The starting design was a 63-residue minibinder directed at cyclic pyranopterin monophosphate synthase from Syntrophomonas wolfei subsp. wolfei.

Target sequence: MNFTHINEQGYARMVDVSSKNDSERIAIAQAIVKMQPETMGKIRDGAIKKGDVLGVAQIAGIMGAKQTSALIPMCHPLNLTSVNLEFAFDEVNASIIIEAEVKTTGKTGVEMEAITAVSVAALTIYDMSKAVDRWMEITDIKLLEKSGGKSGHLVRD

Starting binder sequence: LKLSPERRKRLEKKARRLLPDGGNVDFSKLSDDTLLEVARAAKKNAKALGEDTGDDDDDLKAD

Predicted starting complex, target first:
């Protein structure tokens, strides 16, 4: 038989070990938006007038990842297979932590697409909240993790 | 802006089709105004990338 076939447990496990996944390129990046505690509360509670700040930032990050080659001259266009953003509130430091996971199938990694995704999401949080908090800071734009290329799986310390 | 339930559902479907890479996006949390703006932005983004956006955009028109 030339195809893997499903049973409930076996199918999930065979996908995890399939050699076909070796061509998948994955990158995870992070950005942080520092703000006043009151601003973070308004974002969490949906009290920003233009609507769900994080929902819009998520969409903007996806659009940003897809446009990376239009902005970064040495990046070639890629067909992205997945762009997922997650947001977490850091109550201690009054900040929003943005993570983006970007995937493609191909010969080129997606590190720049992941970094662009979190950057554009951060800019969107800033733009939608700036009437409430003039002096937010976007910091810590960095690659956290990559896998699938010649160098294998790399994780930031 | 208030969208009919039918127009809103079509706009959510169109936005998801224009952003297939972001499968976990929950458009239902957006206001009607924001959903329309997002769908317009998604179409503009897809067009700039040379992607097929469909030609029938009555749901994206102002009113």
């Amino acid at each position: 038989m030339n195809f893997t076939h499903i049973n409930e447990q076996g199918y999930a496990r065979m996908v995890d070990v399939s050699s076909k996944n070796d061509s998948e390129r994955i990158a995870i990046a992070q950005a942080i938006v520092k703000m006043q505690p009151e601003t973070m509360g308004k974002i969490r509670d949906g009290a920003i007038k233009k609507g769900d700040v994080l929902g819009v930032a998520q969409i903007a990050g996806i659009m940003g990842a897809k446009q990376t080659s239009a902005l970064i001259p040495m990046c070639h266009p890629l067909n992205l297979t997945s762009v997922n953003l997650e947001f977490a509130f850091d109550e201690v430091n009054a900040s929003i932590i943005i993570e983006a996971e970007v995937k493609t199938t191909g010969k080129t990694g997606v590190e720049m697409e992941a970094i662009t995704a979190v950057s554009v999401a951060a800019l969107t949080i800033y733009d939608m909240s700036k009437a409430v908090d003039r002096w937010m800071e976007i910091t810590d734009i960095k690659l956290l993790e990559k896998s699938g290329g010649k160098s294998g799986h790399l994780v930031r310390d | 802006l208030k969208l009919s339930p039918e127009r809103r559902k079509r706009l959510e479907k169109k936005a998801r089709r224009l952003l297939p890479d972001g499968g976990n996006v929950d458009f239902s949390k957006l206001s009607d105004d924001t959903l329309l703006e997002v769908a317009r932005a998604a179409k503009k983004n897809a067009k700039a990338l040379g992607e097929d956006t469909g030609d029938d955009d009555d749901d994206l028109k102002a009113d």

All structures and outcomes described here were predicted computationally, and none was verified by experiment.

The binder lay against a target helix that carries Q58, I59, I62, M63, K66 and Q67. From the binder's second helix, V38 rested on target I59, A41 on M63, N45 on M63 and Q67, and L49 on K66 and Q67, while T34 hydrogen-bonded to the backbone of target K50. In the preceding binder loop, V25 and F27 covered target I59, N24 hydrogen-bonded to Q58, and D21 paired its backbone with that of V83, in a target strand. Binder D21 and E51 each formed a salt bridge with target K66.

## Round 1: N24H, V25W and A41I

The combination of N24H, V25W and A41I came out far behind the starting design in the prediction. Loop residues N24 and V25 had both met target Q58, with V25 also on I59, and A41 in the second helix had touched M63. The variant could not be placed reliably on the target. Crowding by the larger side chains is a possible cause, but no single change could be blamed.

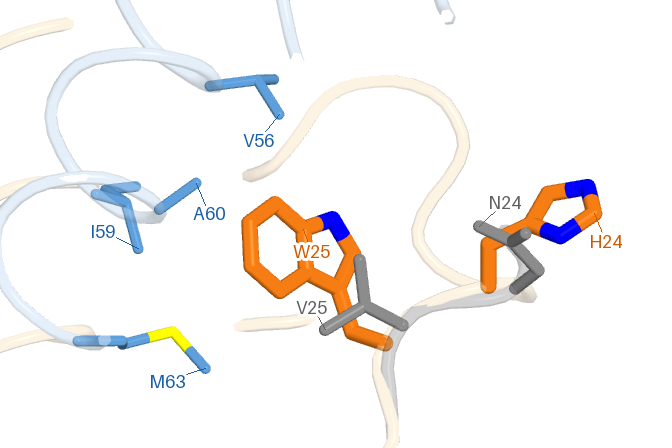
V25W and N24H near target V56, I59, A60 and M63, with the old binder laid onto the new pose; old side chains are gray, new ones orange and target residues blue. These views use one predicted model apiece and draw its polar contacts as dashes; a bond that most other predictions lack is treated as absent in the text.

## Round 2: N45Y

With N45Y, the binder was predicted to bind far more weakly than the starting design. N45, in the second helix, had lain against target M63 and Q67, whereas the tyrosine variant had no dependable binding arrangement. A rigid aromatic ring may be too bulky where these helices meet.

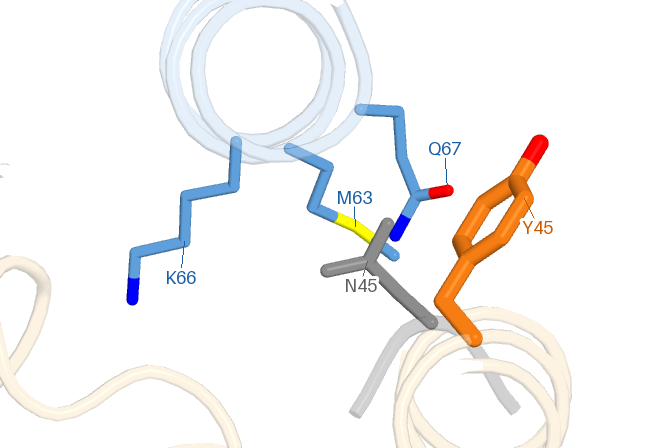
N45Y beside target M63, K66 and Q67.

## Round 3: E51W

E51W put the design far behind the running best in the prediction. The change removed the loop carboxylate that had paired with target K66, and the binder's position became uncertain. Tryptophan cannot form a salt bridge, so the lost charge pairing is a plausible explanation, although the added bulk may also have mattered.

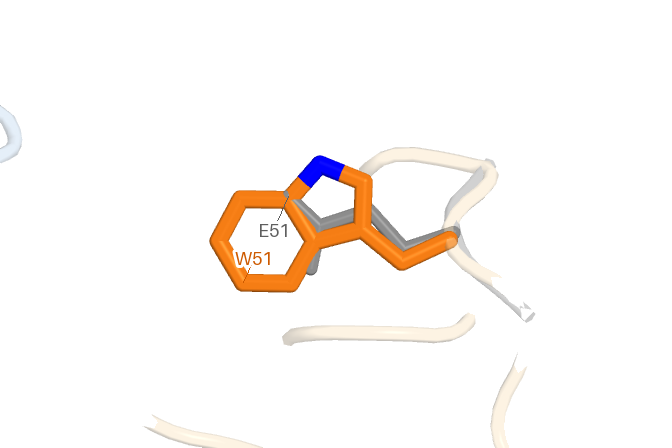
E51W with the old binder laid onto the new pose and no target residue near enough to be drawn.

## Round 4: T34Q and L49E

Weaker binding was predicted when T34Q and L49E were made together. These second-helix positions had supplied a hydrogen bond to the target K50 backbone and a nonpolar surface against K66 and Q67, respectively. The new contacts could not be assigned with confidence, and the effect of the longer side chain at 34 could not be separated from that of the charge at 49.

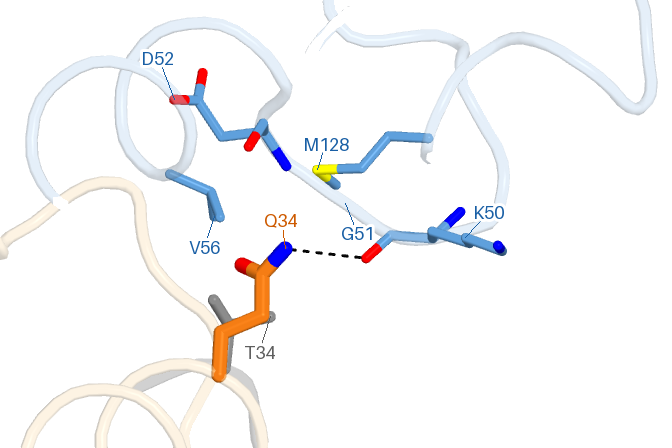
T34Q with target K50, G51, D52, V56 and M128.

## Round 5: D21G and N45V

The pair D21G and N45V fell far behind the running best in the prediction, with no well-defined placement on the target. Glycine removed the side chain that had paired with target K66 and may have loosened the loop beside V83. Valine, which is branched close to the backbone and less suited to helices than leucine or glutamine, replaced the amide against target M63 and Q67. Either change could have been responsible.

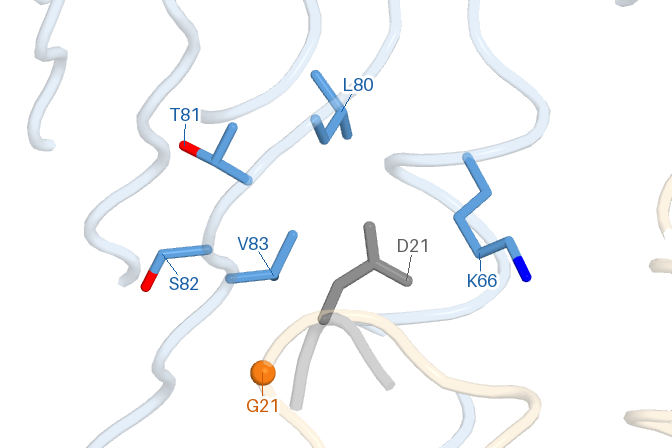
D21G near target K66 and L80 to V83.

## Round 6: D21P

D21P alone was predicted to weaken binding, so the starting design remained the running best. Aspartate had linked the binder loop to both target K66 and the V83 backbone. Proline has neither a charge nor a backbone NH, which may explain the loss, although the modelled complex was too uncertain to show it.

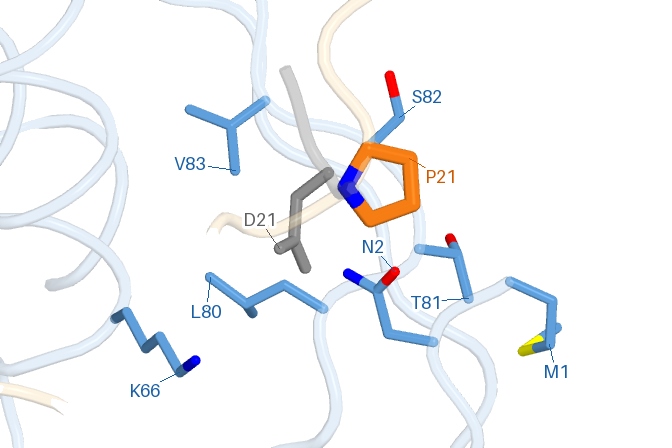
D21P with target M1, N2, K66 and L80 to V83.

## Round 7: N24T

N24T came out about level with the running best in the prediction and was not kept. Where asparagine had hydrogen-bonded to target Q58, threonine lay against N84 in the strand and bonded to it. Binder D21 gained contact with target L80, and L30 with D52 and G55. However, D21 lost its salt bridge, V25 left target Q58 and F27 left I59. The gains and losses appeared to cancel.

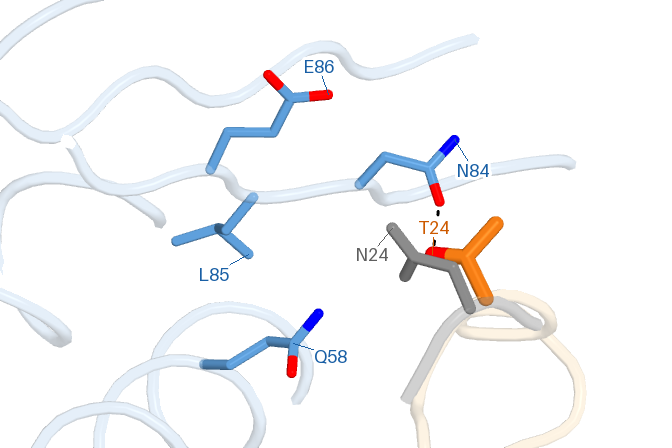
N24T among target Q58, N84, L85 and E86.

## Round 8: G23L

The G23L variant was predicted to bind more weakly than the running best. G23, in the binder loop, had only grazed target N84, and no trustworthy position emerged for the leucine. The contacts did not explain the result, though the loop may need a backbone conformation that glycine adopts more easily.

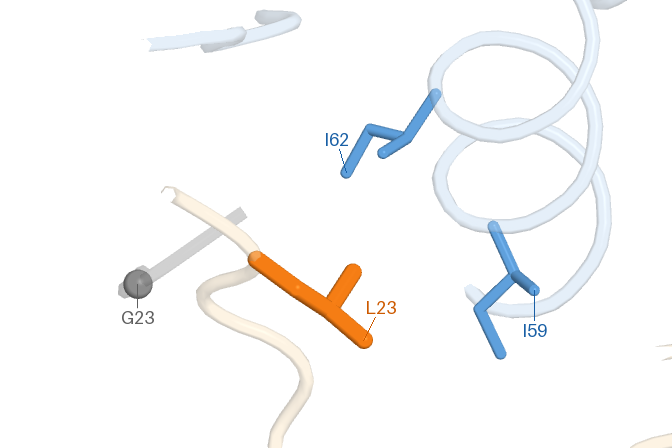
G23L with target I59 and I62.

## Round 9: N45Y and L49S

Combining N45Y with L49S left the design behind the running best in the prediction. The original residues had together covered target M63, K66 and Q67, and the variant found no clear seat there. Shrinking the side chain one helical turn away thus did not bring a design with Y45 back to the starting level.

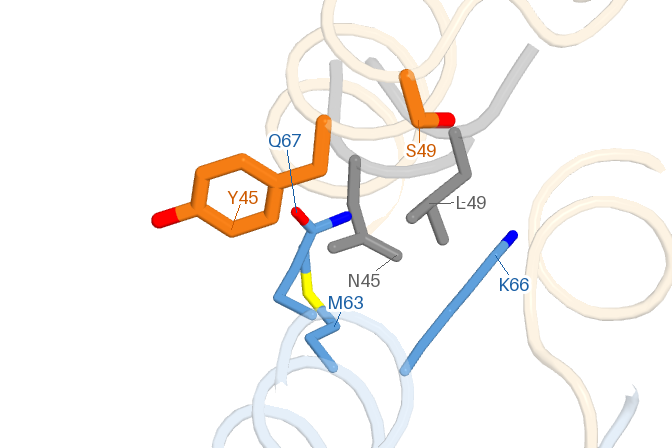
N45Y and L49S alongside target M63, K66 and Q67.

## Round 10: D21F, A42I and A48Q

A design carrying D21F, A42I and A48Q was predicted to bind more tightly and became the running best. F21 gave up the aspartate's salt bridge and backbone hydrogen bond, but spread across target I62, K66, L80, T81, S82 and V83. This patch between helix and strand offers considerable nonpolar surface, including the lysine's hydrocarbon stem, which would suit a hydrophobic side chain.

In the second helix, I42 reached target I59, whereas alanine had only brushed M63, and Q48 added a hydrogen bond to Q67 from a previously unengaged position. Binder L19 settled onto target I59 and I62 and V38 onto V56, while A41 left M63. The gain could not be assigned to any one change.

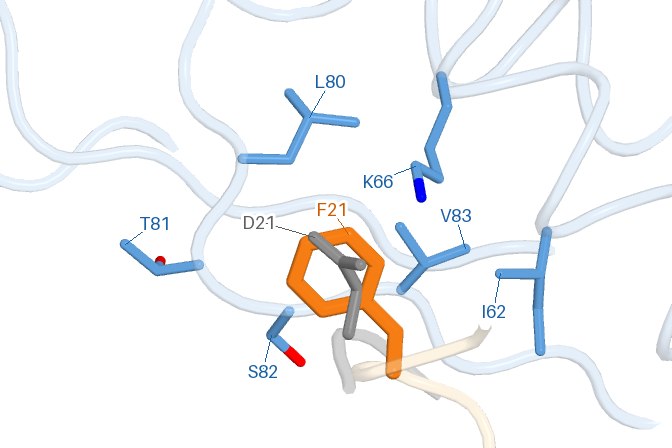
D21F with target I62, K66 and L80 to V83.

## Round 11: F21L

F21L came out ahead of the round 10 design in the prediction and was carried forward. Leucine kept contact with target K66, L80, T81 and V83, let go of I62 and S82, and restored the backbone pairing with V83. Further along the loop, the G23 backbone bonded to target N84 and N24 to the L85 backbone. Binder A41 regained M63, while L19 lost I59 and V38 lost V56. The smaller side chain may have let the loop lie closer to the strand, exchanging some packing for hydrogen bonds.

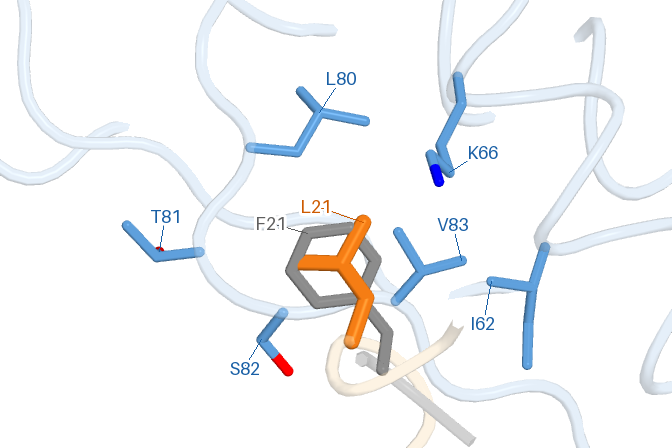
F21L beside target I62, K66 and L80 to V83.

## Round 12: P20K and L21F

Tighter binding was predicted for P20K together with L21F, and both entered the running best. F21 recovered its broad footprint, and the loop's hydrogen bonds to target V83, N84 and L85 disappeared, as did the contact of A41 with M63. In the binder's first helix, the backbones of L18 and L19 now bonded to target K66, and L19 returned to I59.

This design differed from that of round 10 only by P20K, so that change was beneficial in the presence of F21. Proline had made no lasting contact and lysine only skimmed target K66, which suggests an indirect effect, perhaps from freeing the neighbouring backbone. K20 was not tested with L21.

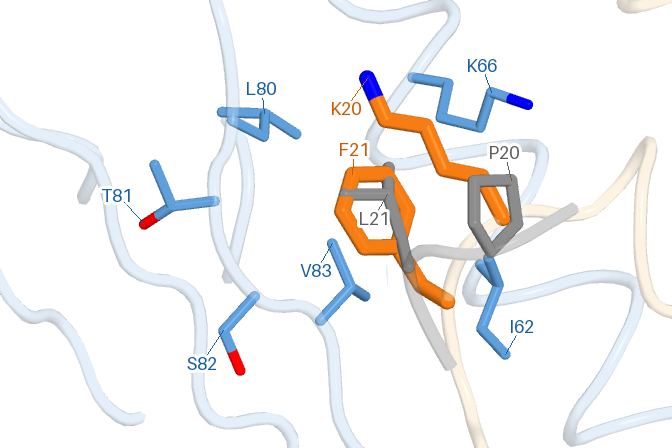
L21F and P20K near target I62, K66 and L80 to V83.

## Round 13: F21M and L49Y

F21M with L49Y finished behind the running best in the prediction. Methionine retained target K66, L80 and V83 but not I62, T81 or S82. Y49 stayed on K66 and exchanged the Q67 contact for hydrogen bonding to the backbone of target L78 and L80. Binder N24 lost its bond to Q58, while G23, K29 and A41 gained contacts with target N84, D52 and M63, respectively. Thinner packing at 21 may have outweighed these additions, but the tyrosine could equally have been at fault.

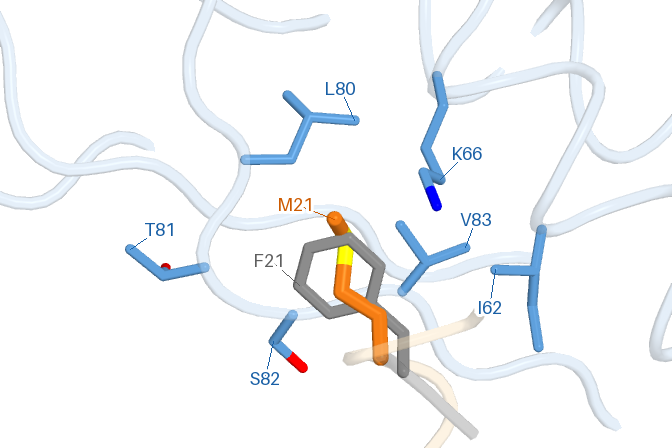
F21M with target I62, K66 and L80 to V83.

## Round 14: N45Q

N45Q edged slightly ahead in the prediction and was kept. Asparagine had simply rested against target M63 and Q67. Glutamine, longer by a methylene group, stayed on M63 and hydrogen-bonded to both its backbone and Q67. Binder Q48 lost its own bond to Q67, an exchange that may explain why the gain was small.

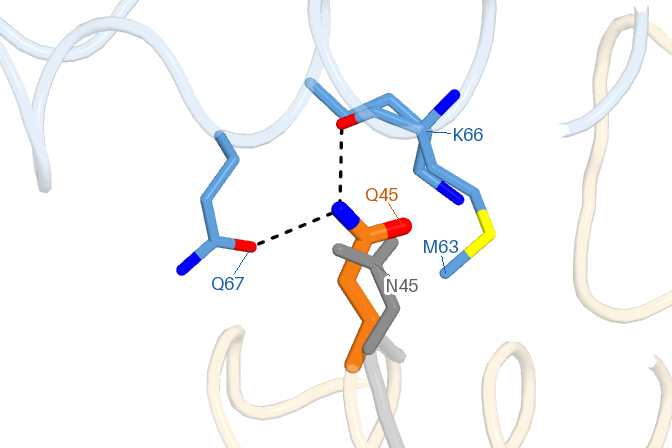
N45Q beside target M63, K66 and Q67.

## Round 15: T34E, Q45L and L49Q

Predicted binding was essentially unchanged by T34E, Q45L and L49Q, and the round 14 design remained the running best. E34 bonded to the backbone of target D52 instead of K50 and lay against G51, D52, V56 and M128. L45 replaced glutamine's hydrogen bonds with packing against M63, K66 and Q67, whereas Q49 traded packing on K66 for a bond to its backbone. Binder G22, N24 and L30 also gained contacts with target V83, E86 and G55, respectively. The added contacts brought no net benefit, and opposing effects may have been hidden in the combination.

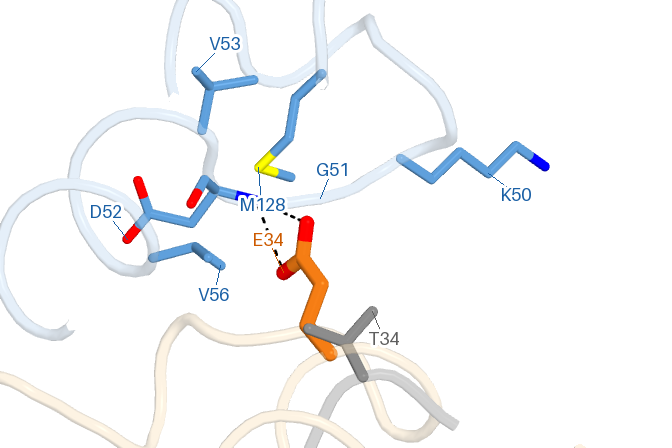
T34E among target K50 to V53, V56 and M128.

## Round 16: L19Y

With L19Y, the design was predicted to bind far more weakly, and the change was discarded. Leucine, in the first helix, had rested on target I59 and I62. Tyrosine kept these contacts, extended to M63 and K66, and bonded to the M63 backbone. However, the backbones of binder residues 18 and 19 no longer bonded to K66, and F21 withdrew from target L80 and T81. The larger ring probably displaced this segment, at a cost that renewed loop bonds to target V83 and N84 did not repay.

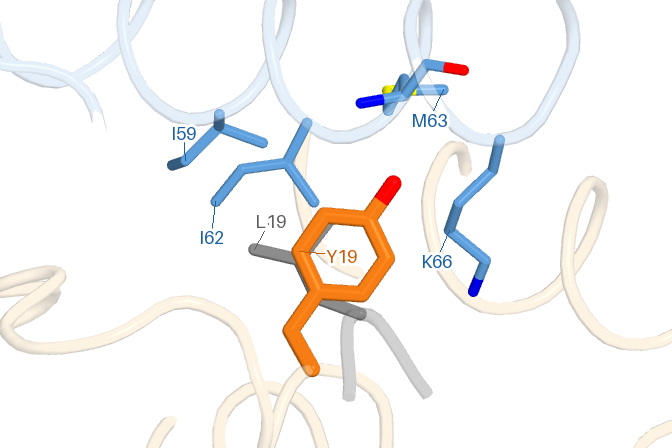
L19Y with target I59, I62, M63 and K66.

## The resulting design and the target's preferences

The best design overall was that of round 14, which carried P20K, D21F, A42I, N45Q and A48Q. It came out far ahead of the starting design in the prediction, with a confidently modelled interface.

Final binder sequence: LKLSPERRKRLEKKARRLLKFGGNVDFSKLSDDTLLEVARAIKKQAKQLGEDTGDDDDDLKAD

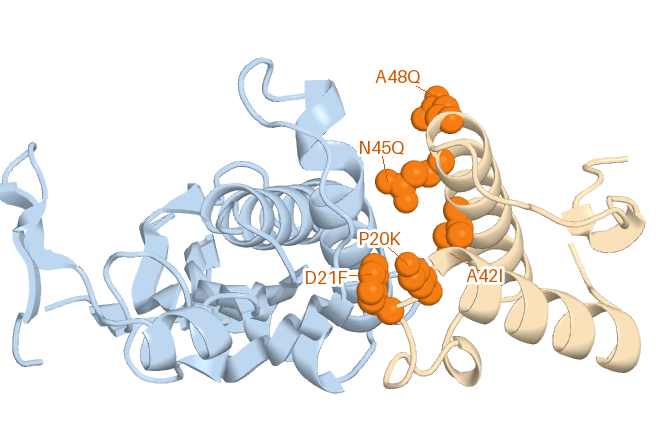
The whole final complex, with the target in pale blue, the binder in pale orange and side chains that differ from the start as orange spheres.

The predictions favored a binder that covered target I59 and I62 with hydrophobic side chains, here L19, V25, F27, V38 and I42, and placed another at position 21, between the target helix and the L80 to V83 segment. Both phenylalanine and leucine served there, the former with wider packing and the latter with backbone bonds to the strand. Beside F21, lysine was preferred to proline at position 20.

Around this core, the favored design engaged target K66 through the backbones of L18 and L19, the side chains of F21 and L49, and a salt bridge from E51. Glutamine at binder position 45 suited target M63 and Q67 slightly better than asparagine, and leucine was tolerated there in combination. T34 held the target loop at K50, although a combination containing E34 did about as well.

The predictions disfavored tyrosine at binder positions 19 and 45, tryptophan at 51, proline at 21 and leucine in place of G23. Added bulk or extra contacts were not enough in themselves, and the interactions surrounding target K66 appeared especially worth preserving.